Editing a minibinder against a cupin protein

The binder covers a mixed surface on its target, a putative cupin superfamily protein from Pseudomonadota. The site combines strands bearing acidic and aromatic side chains, a proline-containing loop and a helix near the C-terminus.

Target sequence: MPTRLCRAAALTAALILTSTAYGEVIKPIKSSRAEIAGAIFSKPGVSVEHGPDGTSSTDAPVHTSADGAFQTGMYKSGPFREEIAASPGFPYEEFLYFVSGGVRLTSSDGSSMTVRAGESVTIPKGWSGVFETKGYTKIYVIYDAAAASRK

The starting binder has 74 residues, with two helices and a short tail: QKLSLRAQIRAELLKIANALNAIVESIKKILEDLIENAESEKNLKKYEKAMEKLMKIVDISEKFESAVKKGFRH

This is the structural model for those sequences.
């Protein structure tokens, strides 16, 4: 008489496992043309900061991996100038694609470049120099190796 | 002029955050090993209590690192 009970228990366990897996389906996250054009900054979950000179910045995160190492989103900023010291330098890898505005980057050897809307730049971890802008909107990808090594 | 004071302070804070995270992770690995190899229930409970306290420090360390890295946003 126990065979029906054993089969029922196995089916119940399988249903519980499948229900749990079903409820956590991982899906891709799209950023639409309207969002990239600026609508993303009006959504819930953005953070706004104001600098001492009246300059503001807005971060619109899209995805952060569970370990925090991989981060994507959009960011906009008013004008600023930022110095980044060597040792340890820039603390993560960052890819930046500029939707509007741009930046001037001056490395520690005095060499410089300008990155404009429609262009991208990758800032490797450890970079030191000066980041200057009259304002911009960007799509960003960050990889933080230090976060990846933590459990 | 040389490196601004603001940039120097931010660099030192990042050094401190990196060192703190490394120390905390090292202690965590030691406690994980002690828990795995505990030879008595009493020792296991002692090590698990220590791990609970360490995880509060891990949380503070991660929040400090996050705050320091925010200063590099652009």
């Amino acid at each position: 008489m126990p065979t029906r009970l054993c089969r029922a228990a196995a089916l119940t366990a399988a249903l519980i496992l499948t229900s749990t897996a079903y409820g956590e389906v991982i899906k891709p996250i799209k950023s639409s043309r309207a969002e990239i054009a600026g609508a993303i900054f009006s959504k819930p979950g953005v953070s706004v900061e104001h600098g001492p000179d009246g300059t503001s910045s807005t971060d619109a995160p899209v995805h952060t991996s569970a370990d925090g190492a991989f981060q994507t989103g959009m960011y906009k900023s008013g004008p600023f100038r930022e110095e980044i010291a060597a040792s340890p330098g820039f603390p993560y890898e960052e890819f930046l694609y500029f939707v509007s505005g741009g930046v001037r980057l001056t490395s520690s050897d005095g060499s410089s470049m300008t990155v404009r809307a429609g262009e991208s730049v990758t800032i490797p971890k450890g970079w030191s120099g000066v980041f200057e802008t009259k304002g911009y909107t960007k799509i960003y990808v960050i990889y933080d190796a230090a976060a990846a090594s933590r459990k | 002029q040389k490196l601004s004071l603001r940039a120097q302070i931010r660099a030192e804070l990042l050094k401190i955050a990196n060192a703190l995270n490394a120390i905390v992770e090292s202690i965590k690995k030691i406690l994980e090993d002690l828990i795995e190899n505990a030879e008595s229930e009493k020792n296991l409970k002692k090590y698990e209590k220590a791990m609970e306290k360490l995880m509060k420090i891990v949380d503070i360390s991660e929040k400090f690192e996050s705050a320091v890295k925010k200063g590099f946003r652009h």

All structures and binding outcomes here are computed, not measured. Each mutant is compared with the parent sequence, the best binder up to that point.

1. Does S61V weaken the interaction with the target? No, the predicted interaction is essentially unaffected. Neither serine nor valine makes steady contact with the target from this spot on the binder's second helix, which probably explains the indifference. The parent sequence stays.

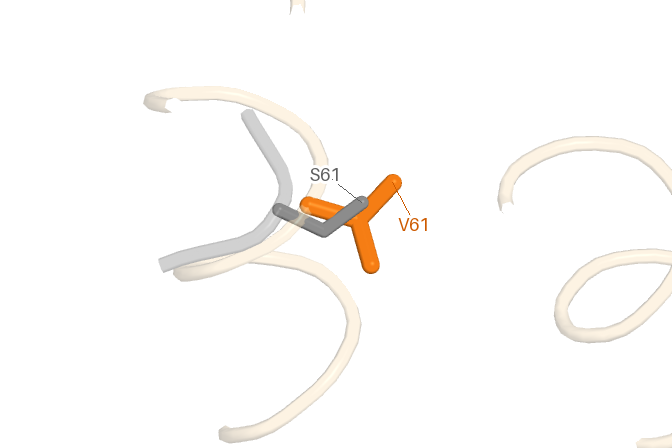
S61V, with the old side chain gray and the new one orange; target residues, otherwise blue, are too distant to appear. Throughout, dashed lines are the polar contacts of just the one model drawn; some don't hold up in repeat predictions, and the text doesn't count them.

2. Does the mutant with A7K, K15R and E65D improve on the parent sequence? No, predicted binding declines sharply, and the edits are dropped. In the parent, binder A7 and K15 rest against target E83 and P88 respectively, while binder E65 pairs with target R150. The mutant cannot be placed reliably, and no single edit can be blamed.

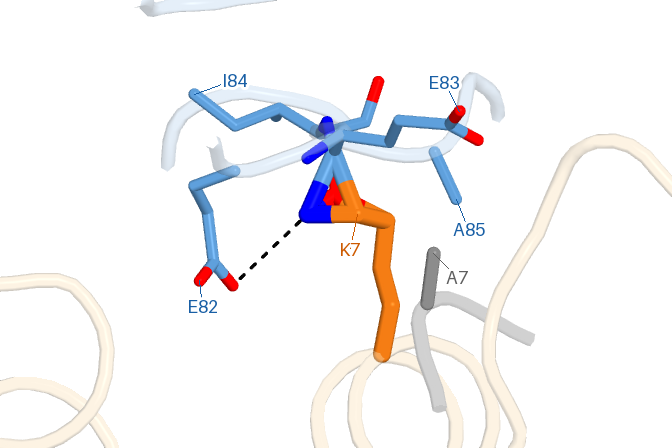
A7K beside target E82, E83, I84 and A85.

3. Does F72Y strengthen or weaken the complex? It strengthens the modelled complex and is kept. At the end of the binder's second helix, either ring nestles against target I84, F90 and P91, while binder R73 loses its contact with target Y75. Tyrosine preserves the aromatic packing and adds a hydroxyl, but the contacts do not explain the gain.

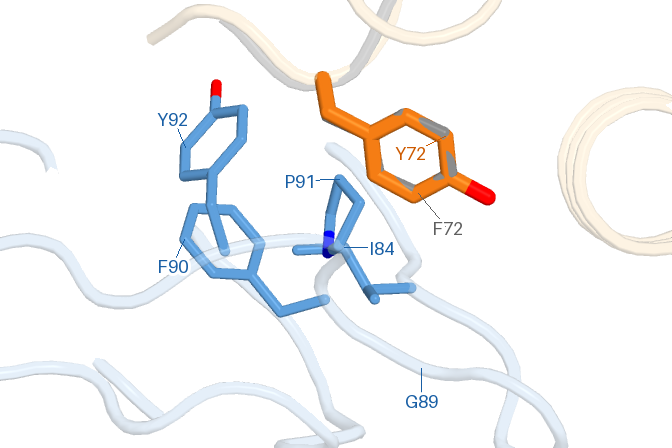
F72Y among target I84, F90, P91 and Y92.

4. Does R73G leave binding better or worse? Far worse, by prediction, so arginine stays. In the binder's tail, R73 forms a salt bridge to target D59 and a hydrogen bond to target Y140. Glycine offers only a backbone hydrogen bond to target K138, and binder R10 loses its bond to the target E83 backbone. The tail seems to need its charged anchor.

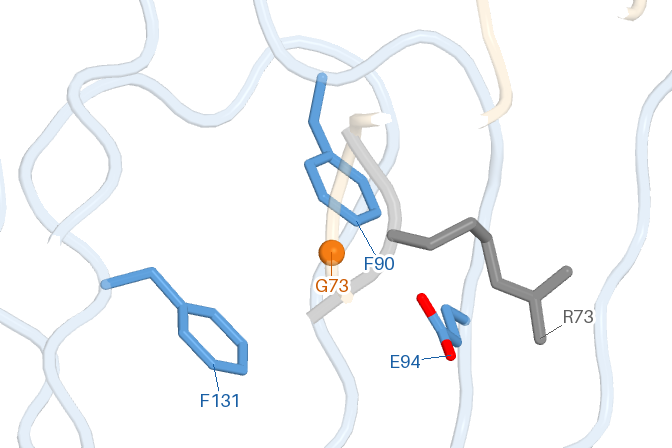
R73G, with the old binder laid onto the new pose, near target F90, E94 and F131.

5. Does R10H weaken the interaction? Yes, the prediction is much weaker, and the edit is rejected. From the first helix, binder R10 makes a salt bridge with target E82 and hydrogen bonds to the target E83 backbone. The shorter, mostly neutral histidine ring may fit poorly here, but without a dependable pose the cause is uncertain.

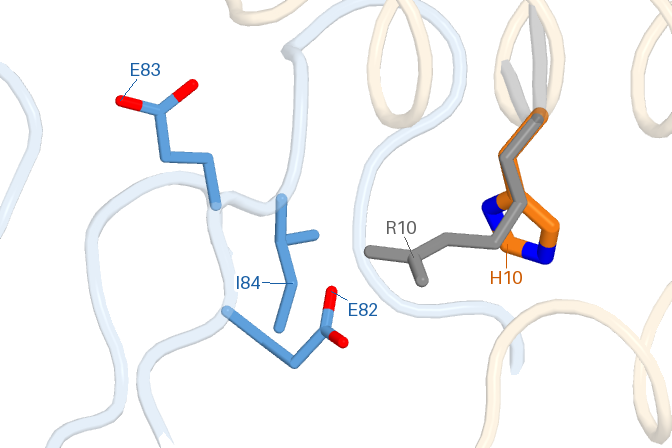
R10H laid onto the earlier design's pose, beside target E82, E83 and I84.

6. Compared with the parent sequence, does E65F improve binding? No, computed binding declines, and glutamate stays. Binder E65, on the second helix, lies near the like-charged target D144 but forms a salt bridge with target R150. Phenylalanine merely leans on that arginine, and binder E62 loses its own bridge to it. Packing apparently cannot replace the charge pairing.

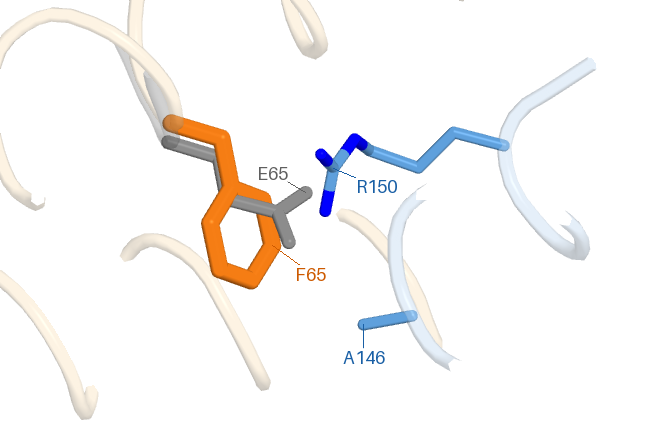
E65F near target A146 and R150.

7. Do E25V, E62G and E65D together strengthen or weaken the complex? They strengthen it in the prediction, and all are carried forward. Binder E25, on the first helix, only grazes target R150, whereas valine packs against target S149 and R150. Binder G62 gives up a salt bridge to that arginine, but D65 keeps its bridge and adds packing. Binder N21 also gains hydrogen bonds to both target residues. A closer fit to the target helix may be responsible, though the credit cannot be divided.

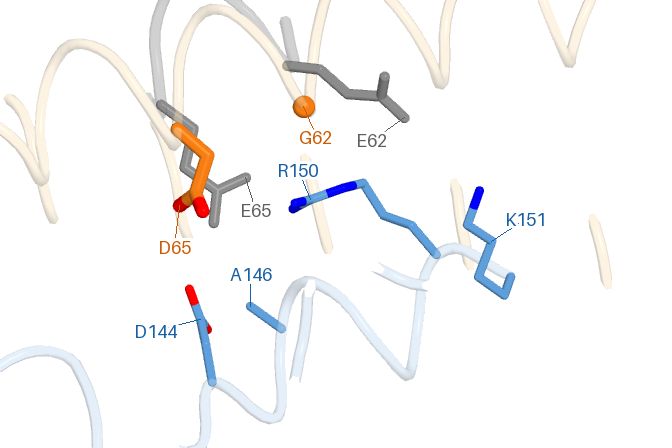
E65D and E62G with target D144, A146, R150 and K151.

8. Is binding better or worse with R10L? Neither, as predicted binding looks about equal, and the parent sequence stands. Leucine gives up the arginine's links to target E82 and E83 and makes no lasting contact. Those links seem dispensable in this parent, so their loss alone may not explain the histidine result.

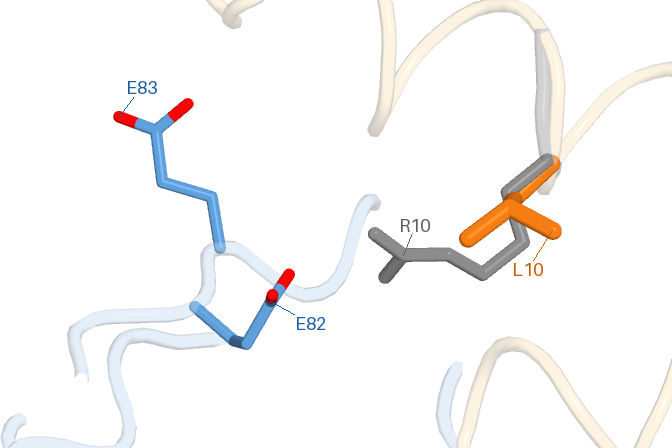
R10L beside target E82 and E83.

9. Does K69E weaken the interaction? Yes, the computed interaction is far weaker, so lysine stays. Binder K69, on the second helix, lies across target P91 and Y92 and forms a salt bridge with target D144. The mutant has no trustworthy pose, but reversing the charge plausibly turns that attraction into repulsion.

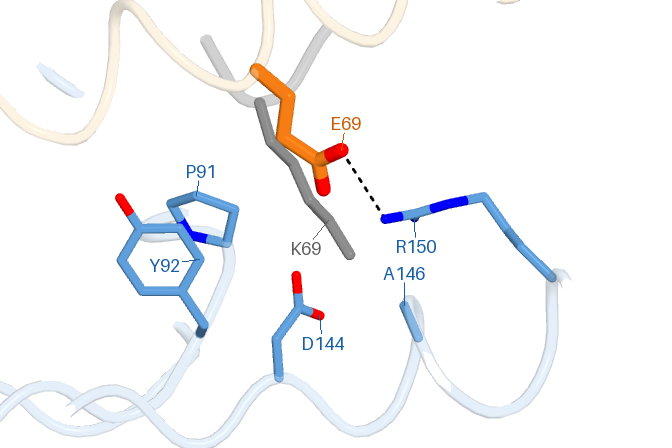
K69E with target P91, Y92, D144 and R150.

10. Does the mutant with R10L, R73K and H74L bind better than the parent sequence? Yes, predicted binding improves, making this the new parent. Binder L10 only brushes target E82, and binder K73 preserves the bridge to target D59. At the binder's tip, L74 trades histidine's contacts with target F80 and K138 for packing against target F90 and F131, keeping a backbone bond to target Y136. Leucine plausibly suits these nonpolar rings. Since R10L alone is neutral, the tail edits probably contribute, but neither is isolated.

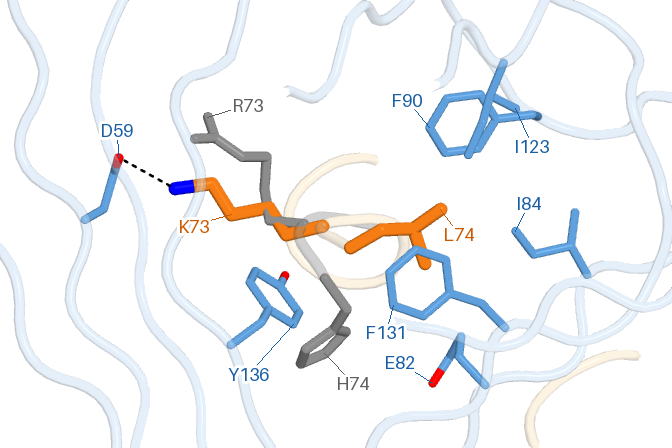
H74L and R73K with target D59, E82, F90, F131 and Y136.

11. Do L3Q, R6Y and N21K strengthen or weaken the complex? They greatly weaken the modelled complex and are discarded. In the parent, binder L3 touches target E83 and A85, binder R6 pairs with target E82, and binder N21 hydrogen bonds to target S149 and R150. Lost packing, a lost charge or lysine's approach to an arginine could each hurt, but no reliable pose emerges.

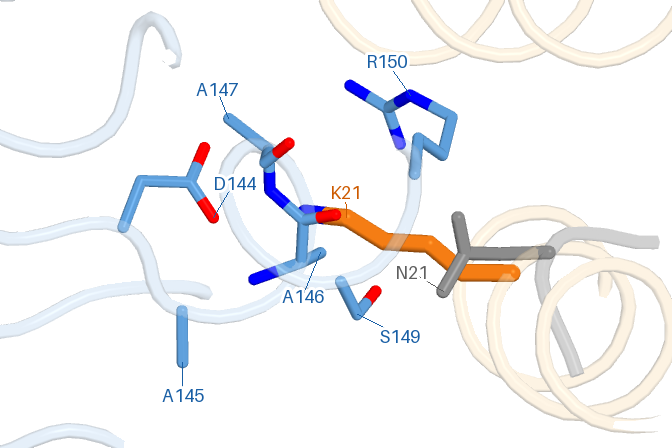
N21K laid onto the earlier design's pose, near target D144, A146, S149 and R150.

12. Do L3F, S61A and Y72N leave binding better or worse? Much worse, as computed, and none is kept. Binder L3 lies against target E83 and A85, while binder S61 scarcely reaches the target. Removing the binder's Y72 ring from target I84, F90 and P91 is a plausible cause, though the edits come together and the mutant's placement is uncertain.

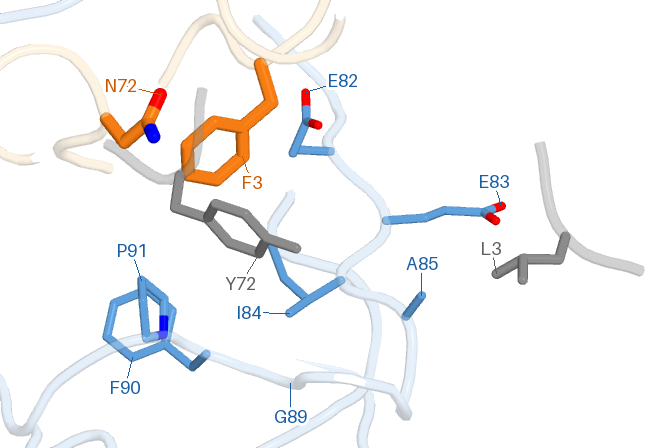
Y72N and L3F with target E83, I84, A85, F90 and P91.

13. Does A7Y weaken the interaction? Yes, it is predicted to, and alanine remains. Binder A7, on the first helix, sits against target E83. Tyrosine adds contact with target E82 and a hydrogen bond to the target R81 backbone, but binder S4 loses its backbone bond to target E83. The bulk may disturb a close approach.

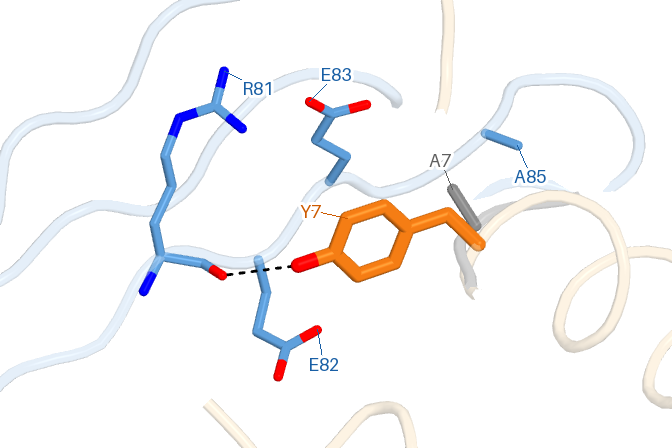
A7Y beside target R81, E82, E83 and A85.

14. Do A11V, S61W and L74R improve on the parent sequence? No, modelled binding declines, so the parent stands. Binder V11 presses on target A85, which alanine only skims, and binder W61 finds no steady partner. Binder R74 touches target F80 but loses leucine's packing against target E82, F90 and F131. A charge may suit that pocket poorly, although binder K15 and V25 also lose contacts.

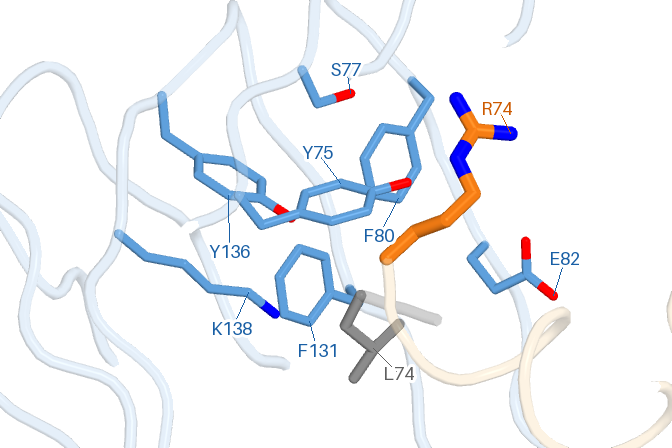
L74R among target F80, E82, F131, Y136 and K138.

15. Does K73P strengthen or weaken the complex? It severely weakens the predicted complex and is rejected. Proline cannot reproduce the binder lysine's salt bridge to target D59, and it restricts the tail's backbone. Either could matter, but the mutant settles into no convincing pose.

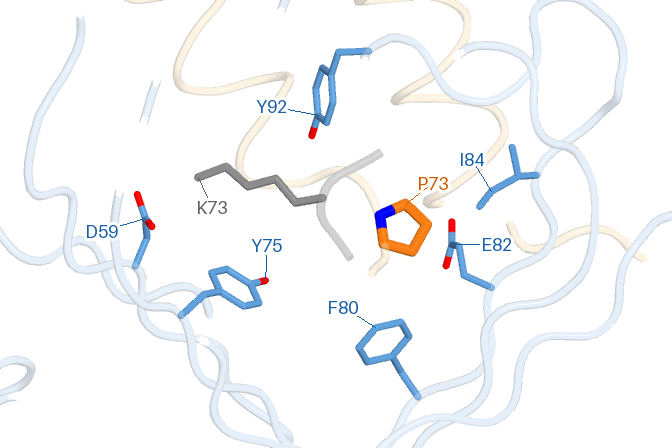
K73P near target D59, Y75, F80 and Y92.

16. Is binding better or worse with V25K, A50L and K73M? Worse, by prediction, so the parent sequence is unchanged. Binder K25 loses valine's packing against target S149 and R150, while binder position 50 makes no steady contact either way. Binder M73 lies against target Y75 and Y140 but forfeits the bridge to target D59. This fits a preference for positive charge there, though V25K may share the blame.

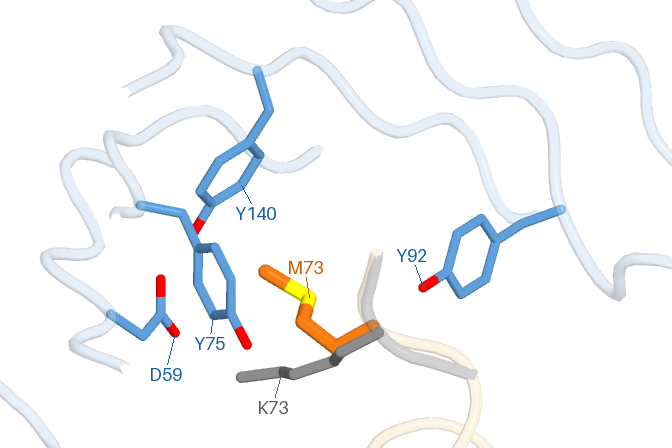
K73M with target D59, Y75, Y92 and Y140.

The best design overall is mutant 10, which carries R10L, E25V, E62G, E65D, F72Y, R73K and H74L and is predicted to bind far better than the start.

Its sequence: QKLSLRAQILAELLKIANALNAIVVSIKKILEDLIENAESEKNLKKYEKAMEKLMKIVDISGKFDSAVKKGYKL

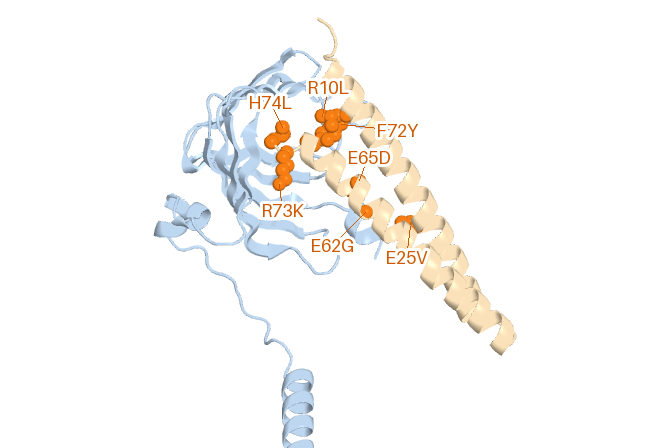
The whole final complex, with the target pale blue, the binder pale orange and side chains that differ from the start as orange spheres.

What does this target want from a binder? The predictions favor a well-anchored C-terminal end. That means lysine at binder position 69 facing target D144, an aromatic ring at 72, preferably tyrosine, against target I84, F90 and P91, and a positive side chain at 73 for target D59. Combined edits suggest that nonpolar leucine suits binder position 74, beside target F90 and F131.

Around target S149 and R150, the predictions favor an acid at binder position 65 and, less certainly, asparagine at 21 and valine at 25. Along target E82 to A85, they favor a small residue at binder position 7, with binder L3 and R6 retained. Binder position 61 tolerates valine, and position 10 tolerates leucine.

The changes to avoid in the binder are histidine at 10, bulky rings at 7 or 65, an acid at 69, glycine or proline at 73 and, probably, loss of the ring at 72.